# Mutating a minibinder against a Saccharibacteria NUDIX protein

The target is a NUDIX domain-containing protein from Candidatus Saccharibacteria.

Target sequence: MKEFLPIVDENDNIVDKIDKDKFDKTTGQIYRTVSLILFNLSGDFLIQQRAFSKATFAGKWQNSAVAGHVQINESYLDAIHRETIEEIGLNLRYQDFIEVEKVFIHTKENKRRFMQVFAVKTNFKIEELRIINDEVAEIKIVNFKEFQKMIEESPEDFMDSPEVVLRIVEKARAKIENSYSQAIL

Starting minibinder: RRRRRRRNGSLIEASKDPAGNIVVNIVEDNDSDDDDAIVDAIAFDGTVYLITRAGDVEELSLAELLAQA

Modelled complex:
């Protein structure tokens, strides 16, 4: 199945599309991604350790329960909804996803993307999630203090920059707290 | 667009559009292999984060950068 991705300008307007299998991200053409931070009803969140067999970031921890590319003809919300079903088997309502922040990233390889971070607070049990076992070494549910301690003790064990990740999680937690108490309509 | 020259000679450029989208670019990187070289630039929540090869983080306020005109 051919997958096409939108290419955007610096204002996040679609200006082209590209076959994902032929996309050389080092050209600096800007693509779109999504990620999800998954909170349980206690306010703790899921973190994942990548399988040690992975070609990139093997054995590193990440705070996203779900991540993926936005396809052509999808909104950011469409993409996170689809990826959440595909990667962990949760079919949540569109209104369950809280927009946290649209992040822009420019790497040393000249790869550029917008990443829309979402958060969800829902009742889940780890055993009910459909996680691809050969891609994940370990799953934990942690609170913010535990996560912060893990990063402080072994920052090299984490996929992303610790300081940025902590700020993103902190903002996501704050947004979830406000939206959960006001979710009427 | 606003540019910031870092002490090691690298050049960072940031912009914000009316819809609130923020972009940060590494325009010129100090081509040294030292630990001070920038490996990633990330724009989040009004702050630009510059990640060095050593893993250190330099923070630049987007508001202050844009106000330097």
């Amino acid at each position: 199945m051919k997958e096409f991705l939108p290419i955007v300008d610096e204002n996040d307007n679609i200006v082209d599309k590209i076959d994902k299998d032929k996309f050389d991200k080092t050209t600096g053409q800007i693509y779109r991604t999504v990620s999800l931070i998954l909170f349980n009803l206690s306010g703790d969140f899921l973190i994942q350790q990548r399988a040690f067999s992975k070609a990139t970031f093997a054995g590193k921890w990440q705070n996203s329960a779900v991540a993926g590319h936005v396809q052509i003809n999808e909104s950011y919300l469409d993409a996170i909804h689809r990826e959440t079903i595909e990667e962990i088997g949760l079919n949540l309502r569109y209104q369950d996803f809280i927009e946290v922040e649209k992040v822009f990233i420019h790497t040393k390889e000249n790869k550029r993307r917008f990443m829309q971070v979402f958060a969800v607070k829902t009742n889940f049990k780890i055993e009910e999630l459909r996680i691809i076992n050969d891609e994940v070494a370990e799953i934990k549910i942690v609170n913010f203090k535990e996560f912060q301690k893990m990063i402080e003790e072994s920052p090299e064990d984490f996929m992303d920059s610790p300081e940025v990740v902590l700020r993103i999680v902190e903002k996501a937690r704050a947004k979830i707290e406000n939206s959960y108490s006001q979710a009427i309509l | 667009r606003r540019r910031r020259r870092r002490r090691n000679g690298s050049l960072i450029e940031a912009s914000k559009d009316p819809a609130g989208n923020i972009v940060v670019n590494i325009v010129e990187d100090n081509d040294s292999d030292d630990d001070d070289a920038i490996v990633d630039a990330i724009a989040f929540d009004g702050t630009v984060y510059l990640i060095t090869r050593a893993g250190d983080v330099e923070e630049l306020s987007l508001a202050e950068l844009l106000a330097q005109a």

All structures and shifts in binding described here come from computation, not from experiment.

## I to K at position 26 and D to K at position 45

With I to K at position 26 and D to K at position 45, the first variant underperforms the starting design in silico by a wide margin. Originally, the backbone of binder I26 hydrogen-bonds to target H106, and the binder's loop residue D45 forms a salt bridge with target K171 while sitting near the like-charged E101.

The double mutant cannot be placed reliably on the target. A lysine at 45 might suit target E101 yet repel K171, but either mutation could be responsible. The starting design remains the running best.

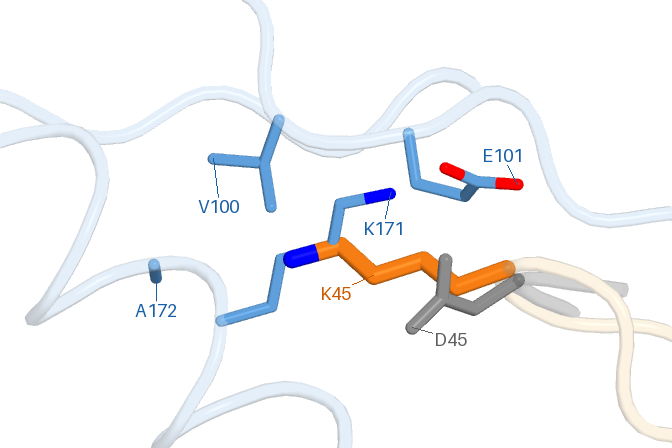
D to K at binder position 45, with the variant laid onto the earlier pose, showing the old side chain in gray, the new one in orange, and target V100, E101, K171 and A172 in blue. Here and below, any dashes link polar atoms that lie close in one sampled model; only those that persist from model to model count as bonds in the text.

## A to L at position 43

Predicted affinity is far lower with A to L at position 43. Binder A43, in strand 4, makes a backbone-to-backbone hydrogen bond with target F104, and leucine keeps it. Elsewhere, binder N21 loses its hydrogen bond to target K102 and settles against N11. Backbone pairing holds a side chain in a fixed spot, and this spot may have too little room for leucine.

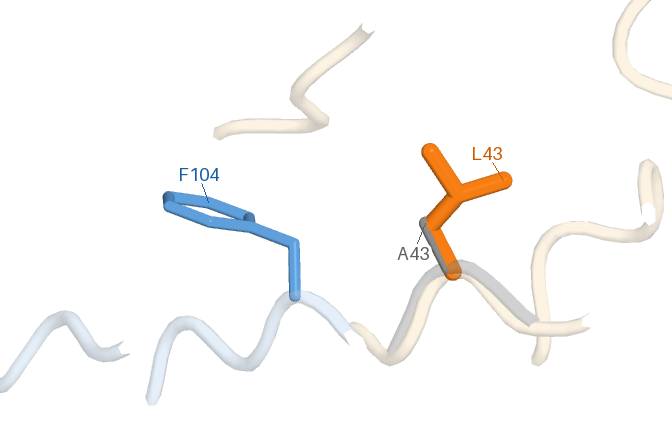
A to L at binder position 43, beside target F104.

## V to D at position 57

Changing V to D at position 57 is computed to be unfavorable. In binder strand 6, valine rests against E163 on a target helix. Aspartate only grazes target S161 and E163, and the binder shifts its position. A likely reason is that a nonpolar contact has given way to a negative charge next to an acidic residue.

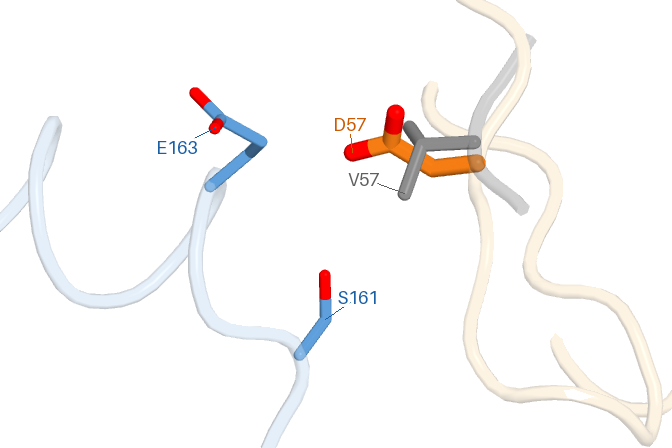
V to D at binder position 57, with target S161 and E163.

## I to T at position 26

The variant with I to T at position 26 strongly underperforms in silico. This strand 3 residue loses its backbone hydrogen bond to target H106 and is left with only a faint contact. Binder V24 now bonds to target H106 and leans on F104, and binder D40 bonds to the backbone of target K108, while binder I51 leaves target S161.

The new contacts do not compensate. Threonine is branched like isoleucine but smaller and polar, which suggests that hydrophobic bulk here helps seat the strand.

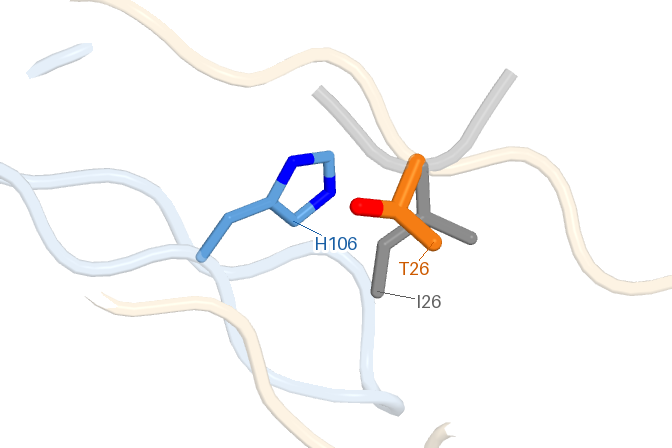
I to T at binder position 26, next to target H106.

## I to T at position 26 and F to V at position 44

Combining I to T at position 26 with F to V at position 44 gives a much lower predicted affinity than the running best. Binder F44 normally lies across target E101, V103, R167, I168 and K171, bridging a strand and a helix, while binder I26 bonds to target H106. No dependable bound structure emerges for the variant. Valine probably cannot cover the same patch, but the threonine is already very costly alone, so valine's share is unknown.

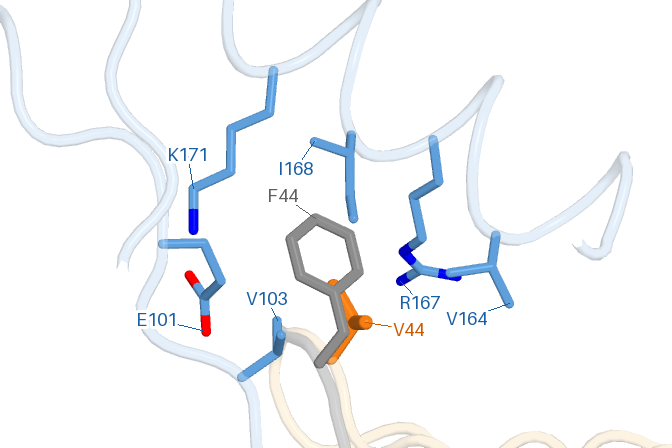
F to V at binder position 44, among target E101, V103, V164, R167, I168 and K171.

## R to S at position 1

Mutating R to S at position 1 leaves predicted affinity essentially unchanged. The arginine at the binder's tip forms a salt bridge with target E10, whereas serine finds no lasting partner. The hydrogen bond from binder N21 to target K102 also goes. Exposed salt bridges at mobile chain ends often contribute little, which may be the case here. The starting design stays in place.

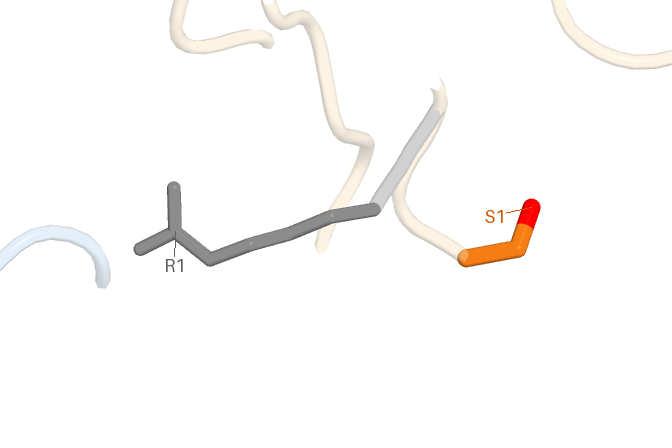
R to S at binder position 1, with the old binder laid onto the new pose and no target residue near enough to draw.

## Y to F at position 49

With Y to F at position 49, the variant outperforms the running best in silico. The tyrosine, in binder strand 5, touches target V164 and hydrogen-bonds to R167. Phenylalanine gives up that bond and packs against both of these helix residues. Arginine has a hydrocarbon stem as well as a charged tip, and a plain ring may suit it better than a hydroxyl that must shed water to bond. F49 is carried forward.

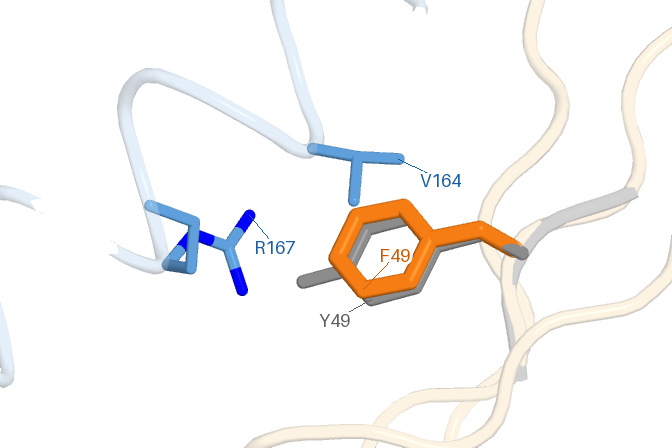
Y to F at binder position 49, with target V164 and R167.

## D to E at position 40

The mutation of D to E at position 40 is computed to be favorable. In binder strand 4, aspartate lies against target T107, while glutamate lies against target I105. The charge is the same, so the benefit plausibly comes from the extra methylene group, which lets the side chain reach a hydrophobic neighbor. E40 joins F49 in the running best.

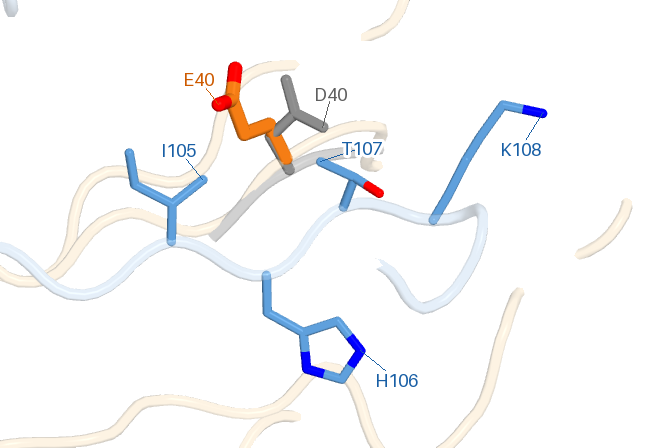
D to E at binder position 40, alongside target I105, H106, T107 and K108.

## V to W at position 39

Swapping V to W at position 39 is computed to be about neutral. Either residue pairs its backbone with target K108 and rests against it. Binder R53 no longer sits near the like charge of that lysine, with no evident net benefit. This strand 4 position seems to tolerate bulk as long as the backbone bond survives. The running best keeps its valine.

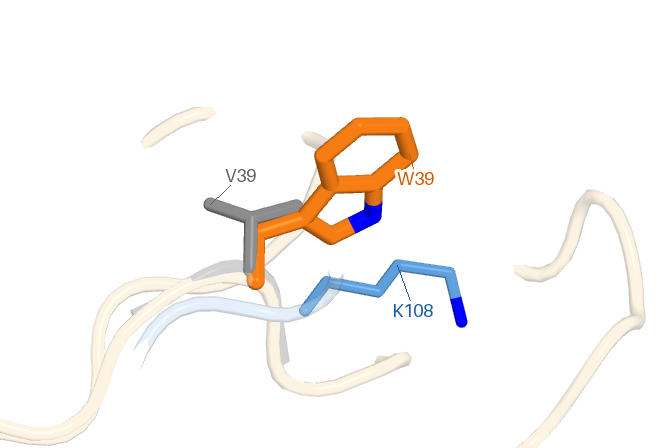
V to W at binder position 39, beside target K108.

## V to F at position 24

Predicted affinity falls sharply with V to F at position 24. The valine, in binder strand 3, only brushes target F104 and H106. Phenylalanine packs against both, and binder E40 adds a contact with target T107. However, binder N21 loses its hydrogen bonds to target K102 and the backbone of N11. The ring may wedge the strand out of its preferred seat, so more contact need not mean a better fit.

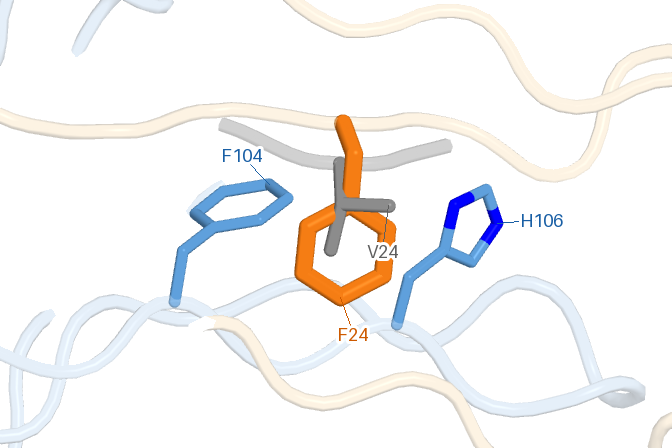
V to F at binder position 24, with target F104 and H106.

## R to F at position 5

The variant carrying R to F at position 5 has a higher predicted affinity. Neither residue, in binder strand 1, makes a persistent contact with the target. The differences appear elsewhere: binder R2 forms a salt bridge with target E10, binder D29 gains packing and a salt bridge with target K108, and binder F44 loses touch with target K171.

The effect looks indirect, perhaps through the binder's own fold, and the contacts do not settle its cause. F5 is kept along with E40 and F49.

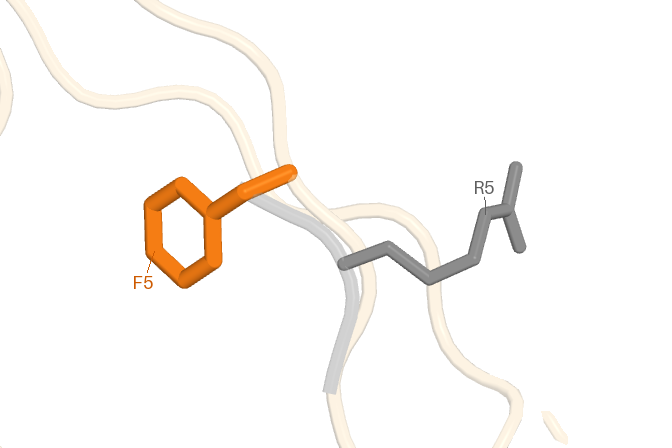
R to F at binder position 5, with no target residue close enough to show.

## A to Q at position 41

Changing A to Q at position 41 is computed to be highly unfavorable. The backbone hydrogen bond between this strand 4 residue and target H106 persists, and binder D45 even gains a contact with target K171. The contacts therefore do not explain the loss. As at binder position 43, there may be little space for more than a methyl group.

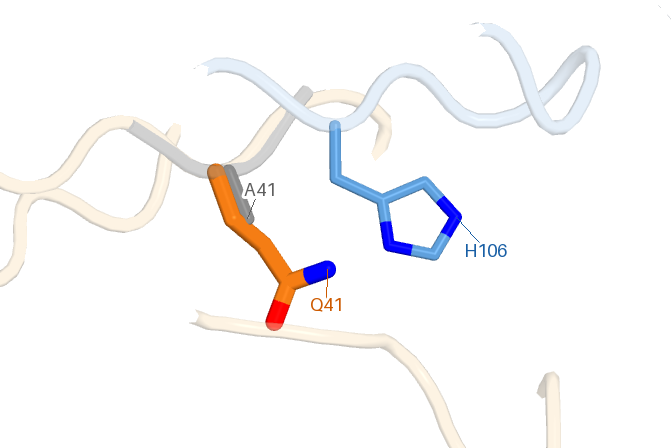
A to Q at binder position 41, next to target H106.

## I to P at position 22

With I to P at position 22, the variant performs about as well as the running best in silico. Isoleucine, in binder strand 3, skims target F104 and F114, and proline skims only F104. Binder N21 loses its hydrogen bonds to target N11 and K102, and binder E40 comes away from target T107.

Proline often disrupts strands, but this spot appears to accept it. The result also suggests that losing the same N21 bonds is not enough to explain the penalty at binder position 24. The proline is not retained.

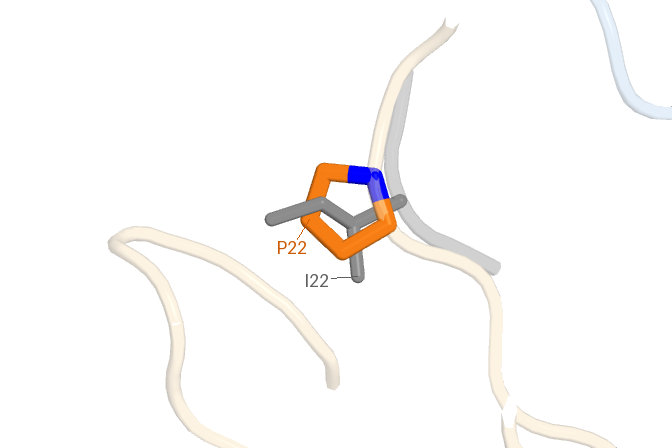
I to P at binder position 22, with no target residue within drawing range.

## I to M at position 38 and F to W at position 44

Together, I to M at position 38 and F to W at position 44 lower predicted affinity greatly. Binder loop position 38 has only a glancing contact with target K108 in either form. Binder W44 still meets target E101, V103, R167 and I168, but lacks the contact with V164 that F44 makes in the running best. Binder V39 also stops packing against target K108. The larger ring may fit poorly between strand and helix, although the methionine's effect cannot be separated out.

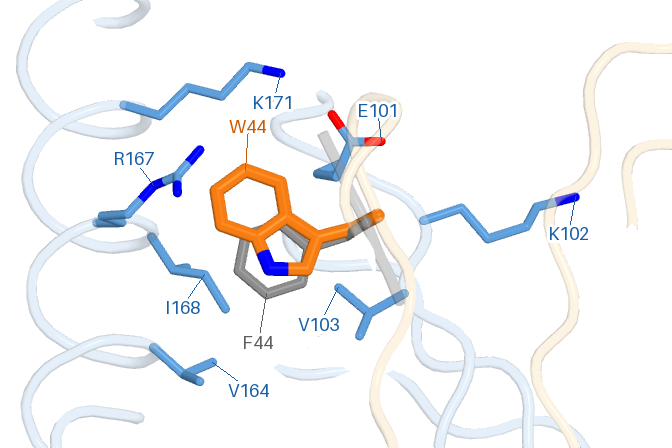
F to W at binder position 44, among target E101, K102, V103, V164, R167, I168 and K171.

## I to W at position 26

The variant with I to W at position 26 underperforms in silico. In the running best, binder I26 both touches target H106 and bonds to it through the backbone. Tryptophan lies against target H106 and T107 but loses the bond. As with threonine, binder V24 takes over bonding to target H106 and contacts F104. Binder D29 also loses its packing against target K108.

The penalty is milder than threonine's, consistent with a site that prefers a hydrophobic side chain of about isoleucine's size.

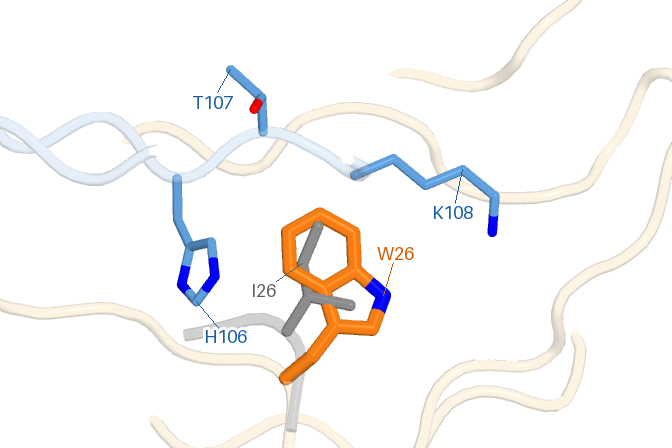
I to W at binder position 26, with target H106, T107 and K108.

## R to A at position 3 and D to P at position 29

Pairing R to A at position 3 with D to P at position 29 is computed to be favorable. Position 3, in binder strand 1, has no stable target contact before or after. In a binder loop, D29 gives up its packing and salt bridge with target K108, which proline scarcely reaches, and binder E40 loses contact with target T107.

These losses do not account for an improvement. Proline might stiffen the loop, or alanine might ease repulsion in the arginine-rich N-terminus, but neither is tested alone. Both mutations enter the running best.

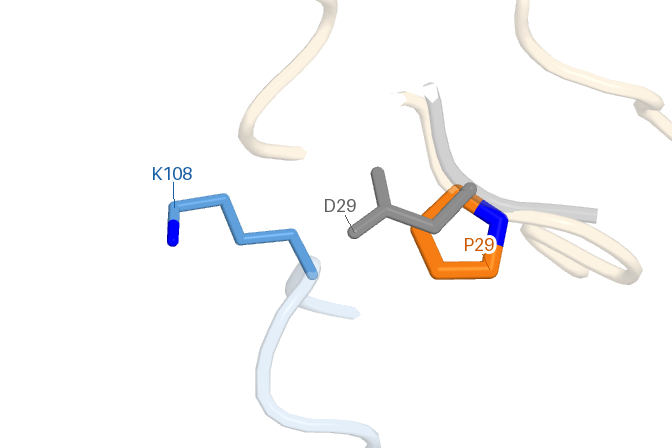
D to P at binder position 29, near target K108.

## V to L at position 27

Predicted affinity holds steady with V to L at position 27. Neither side chain at this strand 3 position engages the target consistently, and the other contacts stay as they are. That fits a conservative exchange outside the binding surface. The running best keeps V27.

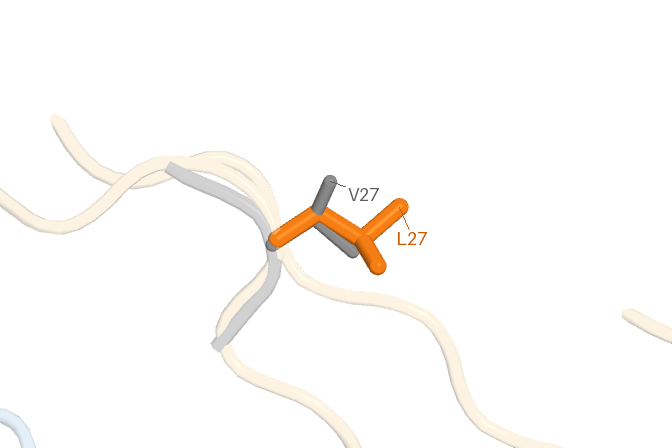
V to L at binder position 27, with no target residue near enough to appear.

## A to T at position 41

With A to T at position 41, the variant underperforms heavily in silico. Alanine pairs its backbone with target H106, whereas the threonine variant yields no trustworthy binding arrangement. Glutamine and threonine differ in shape, but both are larger and more polar than alanine, so the position probably needs a small, nonpolar side chain.

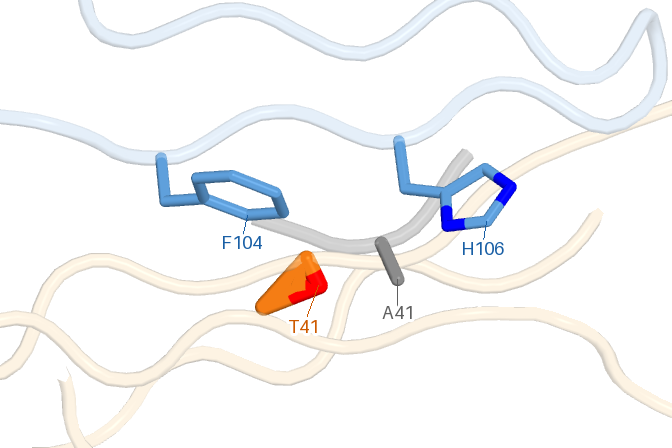
A to T at binder position 41, with the variant laid onto the earlier pose beside target F104 and H106.

## The best design and what this target wants

The best design overall carries R to A at position 3, R to F at position 5, D to P at position 29, D to E at position 40 and Y to F at position 49. Its predicted affinity is far higher than the starting design's, and its interface is modelled with confidence.

Final sequence: RRARFRRNGSLIEASKDPAGNIVVNIVEPNDSDDDDAIVEAIAFDGTVFLITRAGDVEELSLAELLAQA

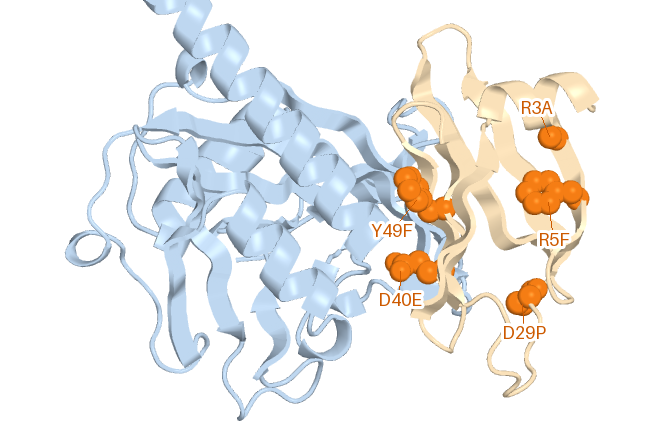
The whole final complex, with the target in pale blue, the binder in pale orange and the side chains that differ from the start as orange spheres.

The predictions favor a binder that pairs a strand with the target's own. The backbones of binder V39, A41 and A43 bond to target K108, H106 and F104, respectively. Alanine is preferred at binder positions 41 and 43, while 39 accepts a large ring and 40 does better with a glutamate that reaches target I105. On the binder's strand 3, the models favor isoleucine at 26, against target H106, and valine over phenylalanine at 24. Binder V23, N25 and I42 supply further packing and hydrogen bonds, though no variant tests them.

Toward the target helix, the predictions favor nonpolar side chains: phenylalanine at binder position 49 against target V164 and R167, and valine at binder position 57 against target E163. Binder F44 spans strand and helix, and binder D45 forms a salt bridge with target K171. Both look worth keeping, although they are changed only in double mutants.

The changes to avoid, on these predictions, are added bulk at binder positions 24, 41 and 43, a polar or oversized residue at 26, and a negative charge at 57. Positions with little or no target contact also deserve attention, since the models favor binder F5 and the combination of A3 and P29.